Side-chain changes in a minibinder against a NusG-like domain

The target is a NusG-like N-terminal domain-containing protein from Bacteroidales; the sequence used may be a single domain of it.

Target sequence: MGMSFSTVEEKKQVRWFVMRAYKNEKMAEDRLKDKEYGLEYFIPKHYAVKTYHGMKSTRLVPVIPSLVFVHASHSQITEFKKRYNFLQFAMWKKSTGMEYITVPDDQMDSFIQIASLYEKDTAYYKPDEIDVRKGTRVCIHGGKLDGVKGVFMRVKGKRNRRVVVMLEGIMGISAEVHPDLIEVIS

Starting binder, 68 residues: MKKLTKEEIKEKLKELEKAVKENNEKEFLKLKAELTERGPSSLDEEEFKKMMELVDKLEEEMVERSKQ

Predicted starting complex, target first:
Amino acid sequence: MGMSFSTVEEKKQVRWFVMRAYKNEKMAEDRLKDKEYGLEYFIPKHYAVKTYHGMKSTRLVPVIPSLVFVHASHSQITEFKKRYNFLQFAMWKKSTGMEYITVPDDQMDSFIQIASLYEKDTAYYKPDEIDVRKGTRVCIHGGKLDGVKGVFMRVKGKRNRRVVVMLEGIMGISAEVHPDLIEVIS
Amino acid sequence: MKKLTKEEIKEKLKELEKAVKENNEKEFLKLKAELTERGPSSLDEEEFKKMMELVDKLEEEMVERSKQ
């Protein structure tokens, strides 16, 4: 999942990088949306109740502050940072050295498909909250989650088993799925 | 999360440079996280740009050293 890049060719491969944006997510998102200099990105958001001057409202807010997924090459992001320097690569230490944190395209596609529904039943998880080895690997056929691959399992706080997409070491997401739509692929 | 003062930022940047020299990957990642999460609000635009550029330079050096 994570990568250590040593060659020019490796730095040109497009990947989903985990990035952090400092202090002003709105400005960061505006820069990423720039038609000339922007980058493809995804910020997982969920509904939260906000109170302002005694008035409550429901708004979409980032699930994890500062977290941004960027779909680009290392070289493209490095050039972006020369112009807009609010992004930092998330990294972790592996036995083989320090690595940039990346997500395989197929996992990220499934994650985005669920996250983009913005349903109140959708739930997000820290890496240590779910052990996906306890579940059954599935592909969903039909409905809003058509094509999603994940793990069908029970999760704390939810009555029914759900499909879980876990971005290893980063975060997970779950959603209800009609059992008739599930194909076991393990 | 507690903001870092400018003095704390300078100290942590020195520690970050030391972590690179010592090839201490775990300490590098800890210091980077602290600097980027808790530092920016204490810096003006120029100071912020310089900090981020230095962190980027040191990160690249750490990645190279970690490959052996």
């Amino acid at each position: 999942m994570g990568m250590s890049f040593s060659t020019v060719e490796e730095k040109k491969q497009v990947r989903w990088f985990v990035m952090r944006a400092y202090k002003n997510e709105k400005m960061a998102e505006d820069r990423l949306k720039d038609k000339e200099y922007g980058l493809e990105y995804f910020i997982p958001k969920h509904y939260a109740v906000k109170t302002y001057h005694g008035m409550k409202s429901t708004r979409l807010v980032p699930v994890i502050p500062s977290l941004v997924f960027v779909h680009a090459s290392h070289s493209q992001i490095t050039e972006f940072k020369k112009r807009y320097n609010f992004l930092q690569f998330a990294m972790w230490k592996k036995s083989t050295g320090m690595e940039y944190i990346t997500v395989p395209d197929d996992q990220m596609d499934s994650f985005i498909q669920i996250a983009s529904l913005y349903e109140k039943d959708t739930a997000y998880y820290k890496p240590d909250e779910i052990d996906v080895r306890k579940g059954t690997r599935v592909c969903i056929h039909g409905g809003k989650l058509d094509g999603v691959k994940g793990v069908f399992m029970r999760v704390k706080g939810k009555r029914n088993r759900r499909v879980v997409v876990m971005l290893e070491g980063i975060m997970g997401i779950s959603a209800e799925v009609h059992p008739d739509l599930i194909e076991v692929i393990s | 999360m507690k903001k870092l003062t400018k003095e704390e930022i300078k100290e942590k940047l020195k520690e970050l440079e030391k972590a690179v020299k010592e090839n201490n990957e775990k300490e590098f990642l800890k210091l980077k996280a602290e600097l980027t999460e808790r530092g920016p609000s204490s810096l003006d635009e120029e100071e912020f740009k310089k900090m981020m550029e230095l962190v980027d330079k040191l990160e690249e050096e750490m990645v190279e050293r970690s490959k052996q």

The site centres on target strand residues Gln88, Phe89, Met91, Lys93 and Met98, along with Tyr22, Lys23, Asn85 and Phe86 in loops and Lys81 in a helix. The binder meets it with helices 2 and 3. All structures and binding outcomes here come from prediction, and none from measurement. Each trial alters the best design so far, called the template, and is compared with it.

1. With p.Leu29Ala/p.Met52Gln applied, predicted binding is greatly reduced. In the template, Leu29 of helix 2 rests against target Met91, Trp92, Lys93 and Met98, and Met52 of helix 3 against target Phe86 and Gln88. The variant cannot be placed reliably on the target. Lost nonpolar contact is a plausible cause, but neither change is tested alone.

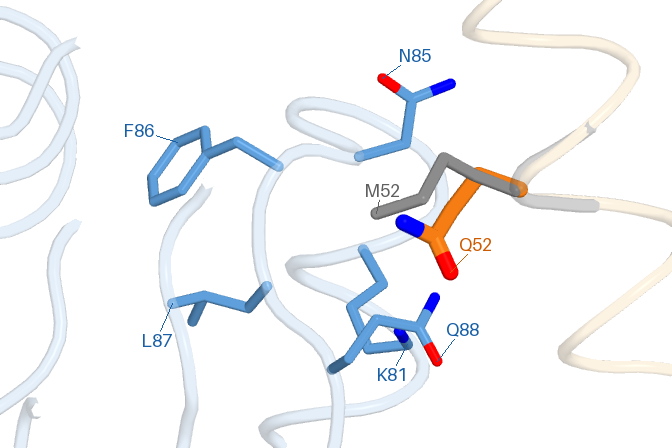
The p.Met52Gln change, overlaid on the template's pose near target Phe86 and Gln88, with the old side chain gray, the new one orange and target residues blue. Throughout, dashed lines are the polar contacts of just the one model drawn; the text follows the consensus of the predictions, so the two can differ.

2. For binding to the target, p.Lys32Tyr is predicted to be highly detrimental. Binder Lys32, in helix 2, lies along target Gln88 and hydrogen-bonds to the backbone of Phe89. No dependable complex emerges with tyrosine, whose rigid ring probably cannot imitate a flexible chain ending in an amino group.

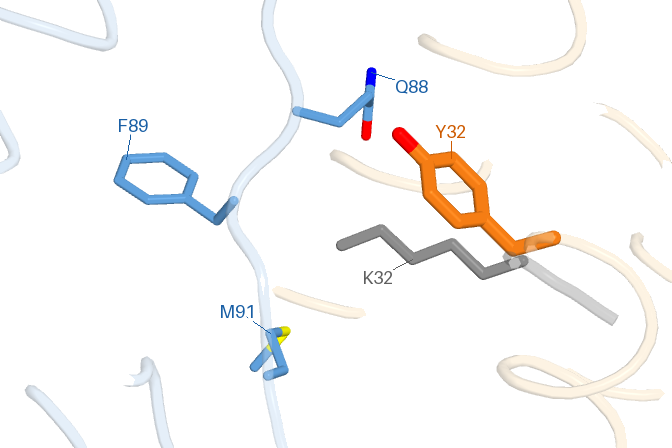
The p.Lys32Tyr change, overlaid on the template's pose beside target Gln88, Phe89 and Met91.

3. Calculations indicate that p.Pro40Asp/p.Lys67Gln is roughly neutral toward complex formation. Binder Pro40 contacts target Tyr22 and hydrogen-bonds through its backbone to Lys23, whereas aspartate only grazes Lys23. Binder position 67 is marginal with either residue. Elsewhere, binder Val63 gains target Tyr100 while binder Leu29 loses target Met91, so gains may offset losses. The template is retained.

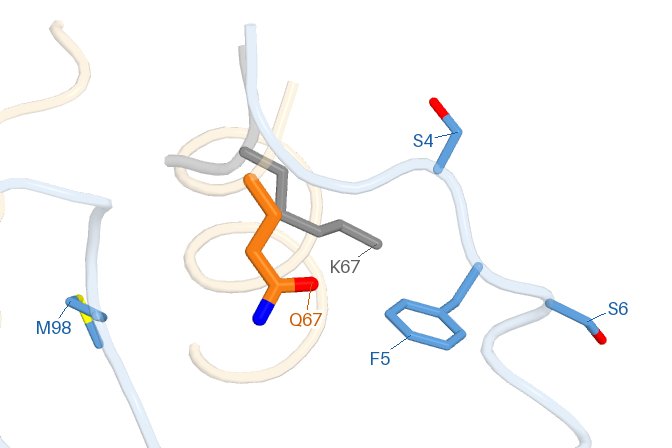
The p.Lys67Gln change with target Ser4, Phe5, Ser6 and Met98.

4. With p.Phe48Tyr applied, binding is expected to be maintained. This helix 3 residue trades its contacts with target Tyr22 and Phe86 for contact with Asn85 and a hydrogen bond to that residue's backbone. Binder Lys49 and Met52 also lose touch with this loop. The new bond seems only to compensate, and the change is not kept.

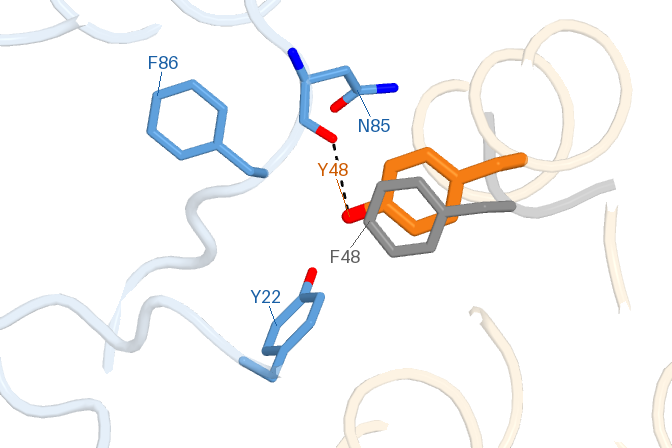
The p.Phe48Tyr change with target Tyr22, Asn85 and Phe86.

5. For modelled binding, p.Lys32Phe is highly detrimental. As with tyrosine, no reliable placement results. A phenyl ring cannot donate lysine's hydrogen bond to the target Phe89 backbone, and together the two results suggest that aromatic bulk does not suit this position.

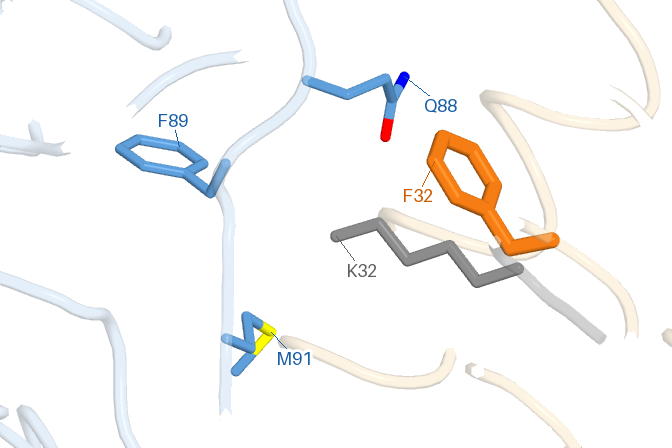
The p.Lys32Phe change, overlaid on the template's pose beside target Gln88, Phe89 and Met91.

6. Calculations indicate that p.Glu59Asn strongly disfavors complex formation. Binder Glu59, in helix 3, leans on target Met91, and the variant has no trustworthy bound arrangement. Asparagine is shorter and uncharged, but the Met91 contact hardly explains so large an effect.

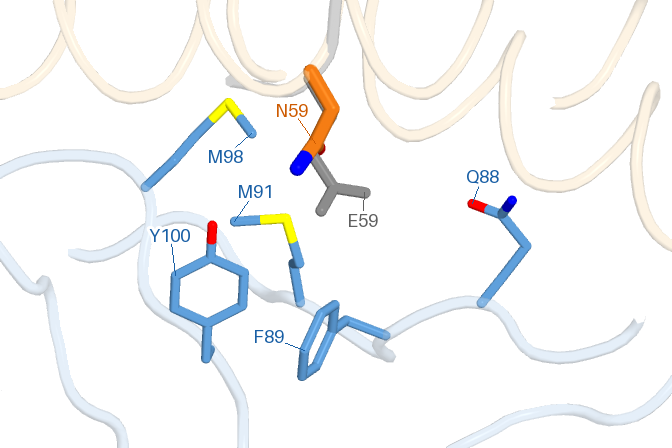
The p.Glu59Asn change, overlaid on the template's pose near target Phe89, Met91 and Tyr100.

7. With p.Glu25Asp/p.Pro40Leu applied, predicted binding is reduced. In helix 2, Asp25 keeps the salt bridge to target Lys93 and the contact with Met98 but no longer reaches Gly97. Binder Leu40 only brushes target Tyr22 and Lys23, which proline engages. Either loss could be responsible, and the starting design remains the template.

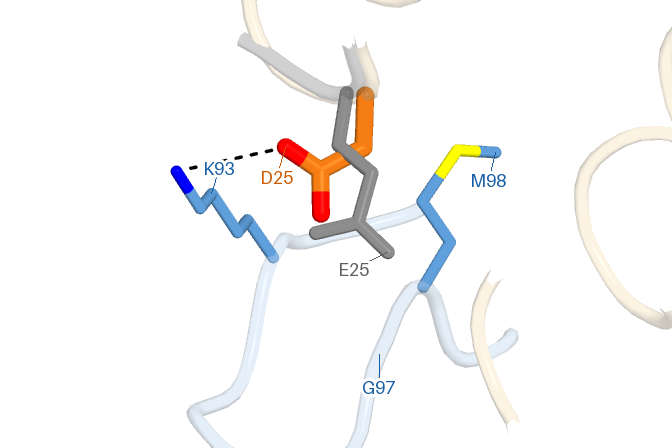
The p.Glu25Asp change with target Lys93, Gly97 and Met98.

8. For computed binding, p.Ser66Thr is about neutral. In helix 3, threonine preserves serine's contact with target Gly97 but drops its hydrogen bond to the Met98 backbone. That bond appears to contribute little here. The change is not adopted.

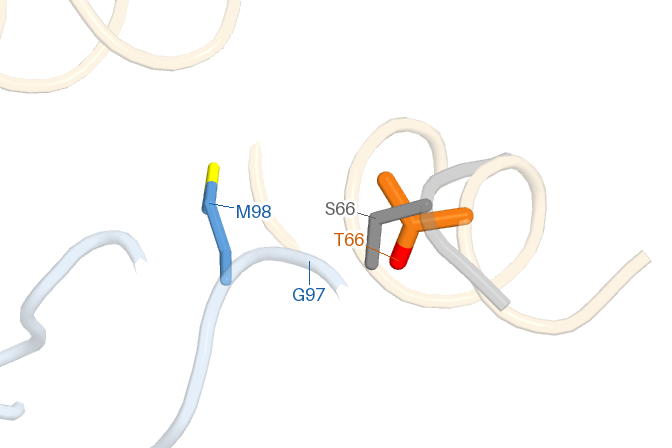
The binder's p.Ser66Thr change with target Gly97 and Met98.

9. Calculations indicate that p.Met52Ser/p.Val63Ile favors complex formation. Binder Ser52 replaces methionine's packing against target Phe86 and Gln88 with hydrogen bonds to Lys81 and Gln88. Binder Ile63, one carbon larger than valine, extends from target Met91 to Met98 and Tyr100. Other contacts shift: binder Lys32 now packs against target Met91 instead of Gln88, and target Met98 gains packing from binder Ser66 while losing binder Phe28. Better polar matching and fuller hydrophobic contact could each help, but their shares cannot be separated. Both changes enter the template.

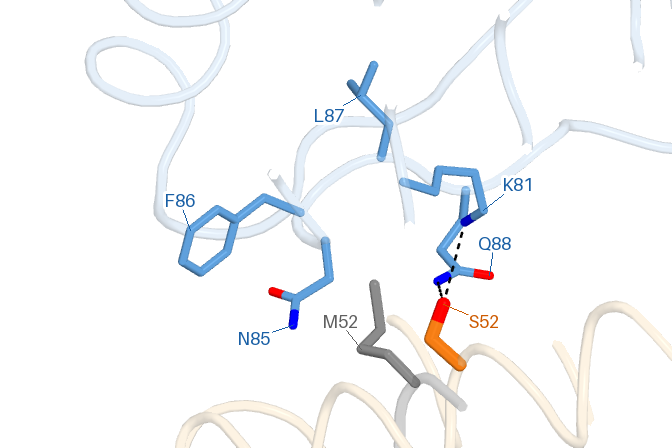
The p.Met52Ser change with target Lys81, Phe86 and Gln88.

10. With p.Thr36Ser applied, predicted binding is enhanced. In helix 2, Thr36 sits against target Tyr22 and Gln88. Serine keeps the Tyr22 contact and hydrogen-bonds to Gln88, while binder Ser52 gives up its own bond to that residue. Removing the methyl group may let the hydroxyl orient more favorably. This variant becomes the template.

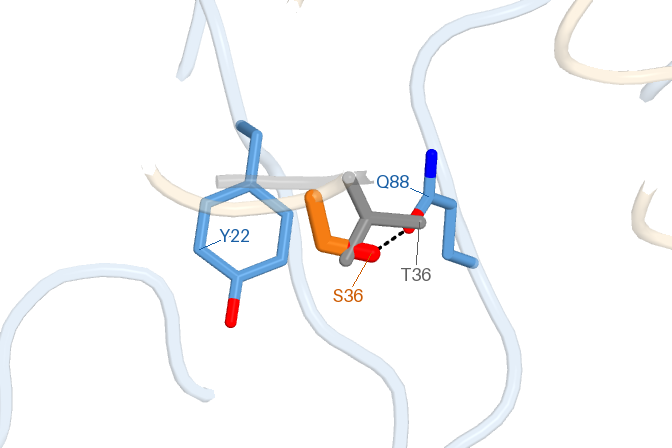
The p.Thr36Ser change with target Tyr22 and Gln88.

11. For binding to the target, p.Ser36Asn is predicted to be beneficial. Asparagine exchanges serine's hydrogen bond to target Gln88 for one to the Arg20 backbone, while touching both Tyr22 and Gln88. Binder Lys32 gains a backbone hydrogen bond to target Gln88, and binder Met51 meets target Tyr22. The longer amide apparently reaches a partner that the hydroxyl cannot. Asn36 is carried forward.

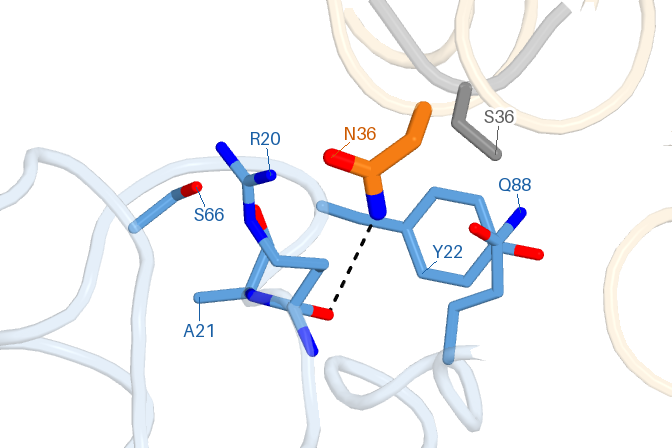
The p.Ser36Asn change with target Arg20, Tyr22 and Gln88.

12. Calculations indicate that p.Pro40Leu/p.Ile63Val strongly disfavors complex formation. Binder Leu40 keeps target Tyr22 but loses Lys23, and binder Val63 keeps target Met98 and Tyr100 but loses Met91. Binder Lys32 also loses its contact with target Met91 and its hydrogen bonds to Gln88, suggesting that changes at the edges disturb the centre. Leu40 has now appeared in two unfavorable pairs, though never alone.

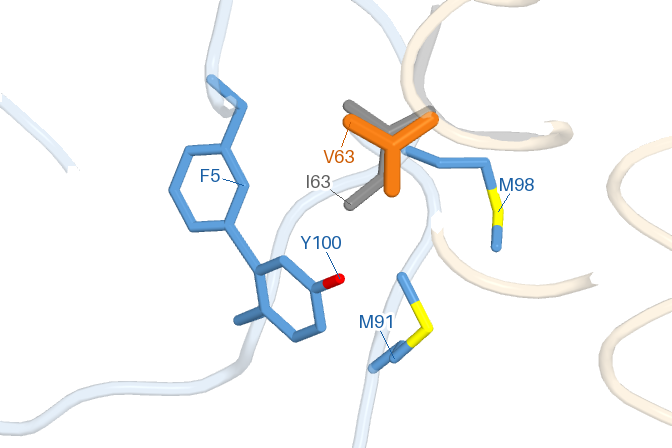
The p.Ile63Val change with target Met91, Met98 and Tyr100.

13. With p.Glu37Met/p.Phe48Leu applied, binding is expected to be greatly reduced. Binder Glu37 only skims target Arg20, and methionine finds no lasting partner. Binder Leu48 retains target Tyr22 and Asn85 but loses Phe86, while binder Lys32 and Asn36 lose interactions with target Gln88. The missing aromatic ring seems the likelier cause, although the lost charge may also matter.

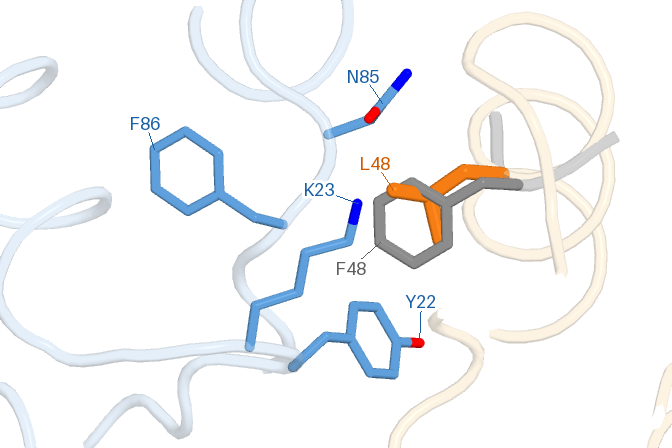
The p.Phe48Leu change with target Tyr22, Asn85 and Phe86.

14. For modelled binding, p.Lys32Arg is highly detrimental. Arginine preserves the charge, the hydrogen bond to the target Phe89 backbone and the Met91 contact, yet loses every interaction with Gln88. Positive charge is evidently not enough; the broad guanidinium group probably fits poorly where lysine's small tip sits.

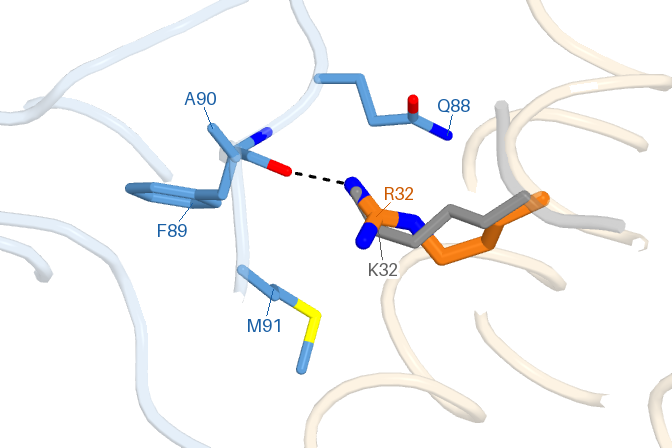
The p.Lys32Arg change with target Gln88, Phe89 and Met91.

15. Calculations indicate that p.Glu60Ala strongly disfavors complex formation. In the current template, Glu60 of helix 3 forms a salt bridge with target Lys11. Alanine cannot do so and scarcely reaches target Tyr100. Binder Lys32 and Asn36 also loosen their hold on target Gln88. The charge pair may help to position the binder.

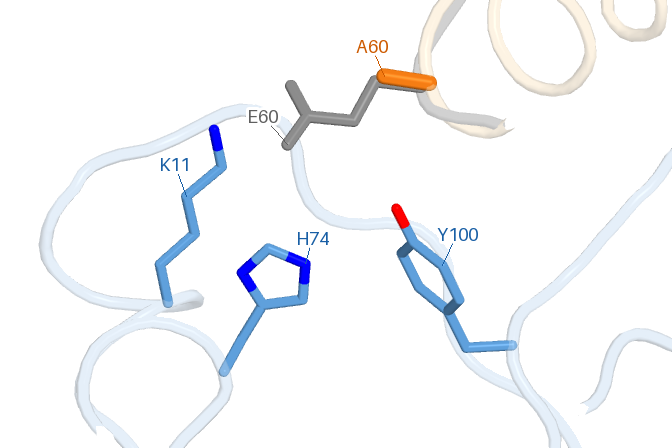
The p.Glu60Ala change with target Lys11, His74 and Tyr100.

16. With p.Glu60Tyr applied, predicted binding is greatly reduced. Tyrosine lies against target Lys11 but offers it no negative charge. Since both a small and a large neutral residue fare badly, the salt bridge is probably what matters.

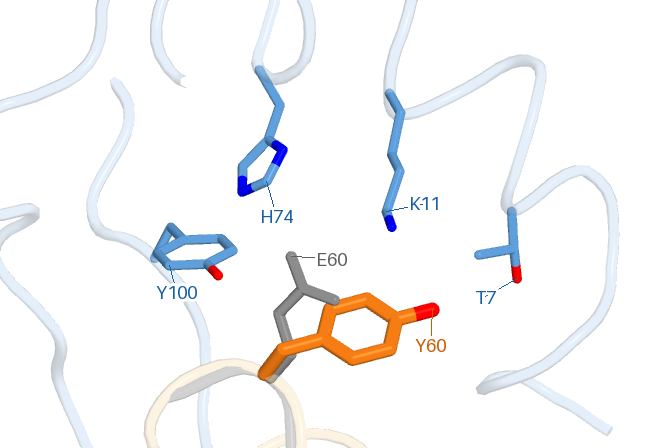
The p.Glu60Tyr change with target Thr7, Lys11, His74 and Tyr100.

17. For computed binding, p.Glu59Met is detrimental. Methionine keeps target Met91 and adds Phe89 and Tyr100, and binder Glu60 gains hydrogen bonds to target His74 and Tyr100. However, target Gln88 loses its bond to the binder Lys32 backbone and its contact with binder Asn36, and binder Met51 leaves target Tyr22. These losses may outweigh the local gains, and the template stands.

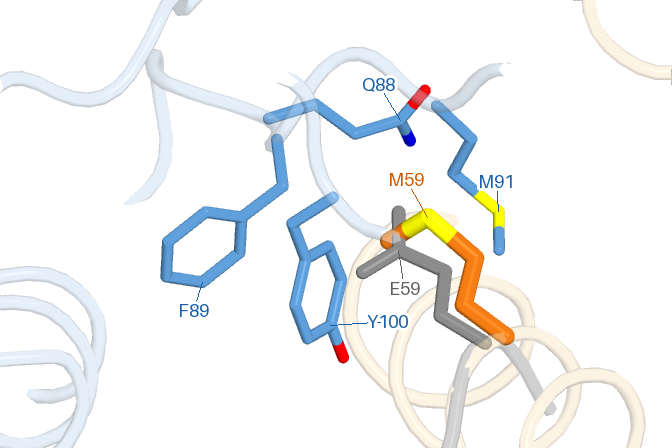
The p.Glu59Met change with target Phe89, Met91 and Tyr100.

The best design is that of trial 11, p.Thr36Asn/p.Met52Ser/p.Val63Ile relative to the start. It is predicted to bind far better than the starting design, and its interface is modelled with confidence.

Final sequence: MKKLTKEEIKEKLKELEKAVKENNEKEFLKLKAELNERGPSSLDEEEFKKMSELVDKLEEEMIERSKQ

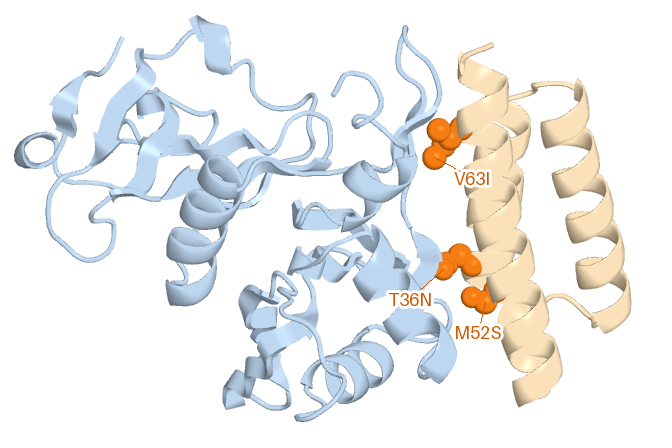
The final complex, with the target pale blue, the binder pale orange and the side chains from p.Thr36Asn/p.Met52Ser/p.Val63Ile as orange spheres.

The predictions favor a precisely fitted polar centre: lysine at binder position 32 for target Gln88 and the Phe89 backbone, and asparagine at 36 for the target Arg20 backbone. Around it they favor nonpolar side chains, with binder Leu29 and Ile63 on target Met91 and Met98, and binder Pro40 and Phe48 by target Tyr22, although this evidence comes mostly from paired changes. Serine at binder position 52 is likewise supported only together with Ile63. Acidic binder residues 25, 56 and 60 pair with target Lys93, Lys81 and Lys11, respectively, and the case for Glu60 is the clearest.

The predictions argue against aromatic residues or arginine at binder position 32, removing the charge at 60, and asparagine or methionine in place of Glu59. They also counsel against adding contacts at the expense of target Gln88, since most setbacks from the final template come with lost interactions there.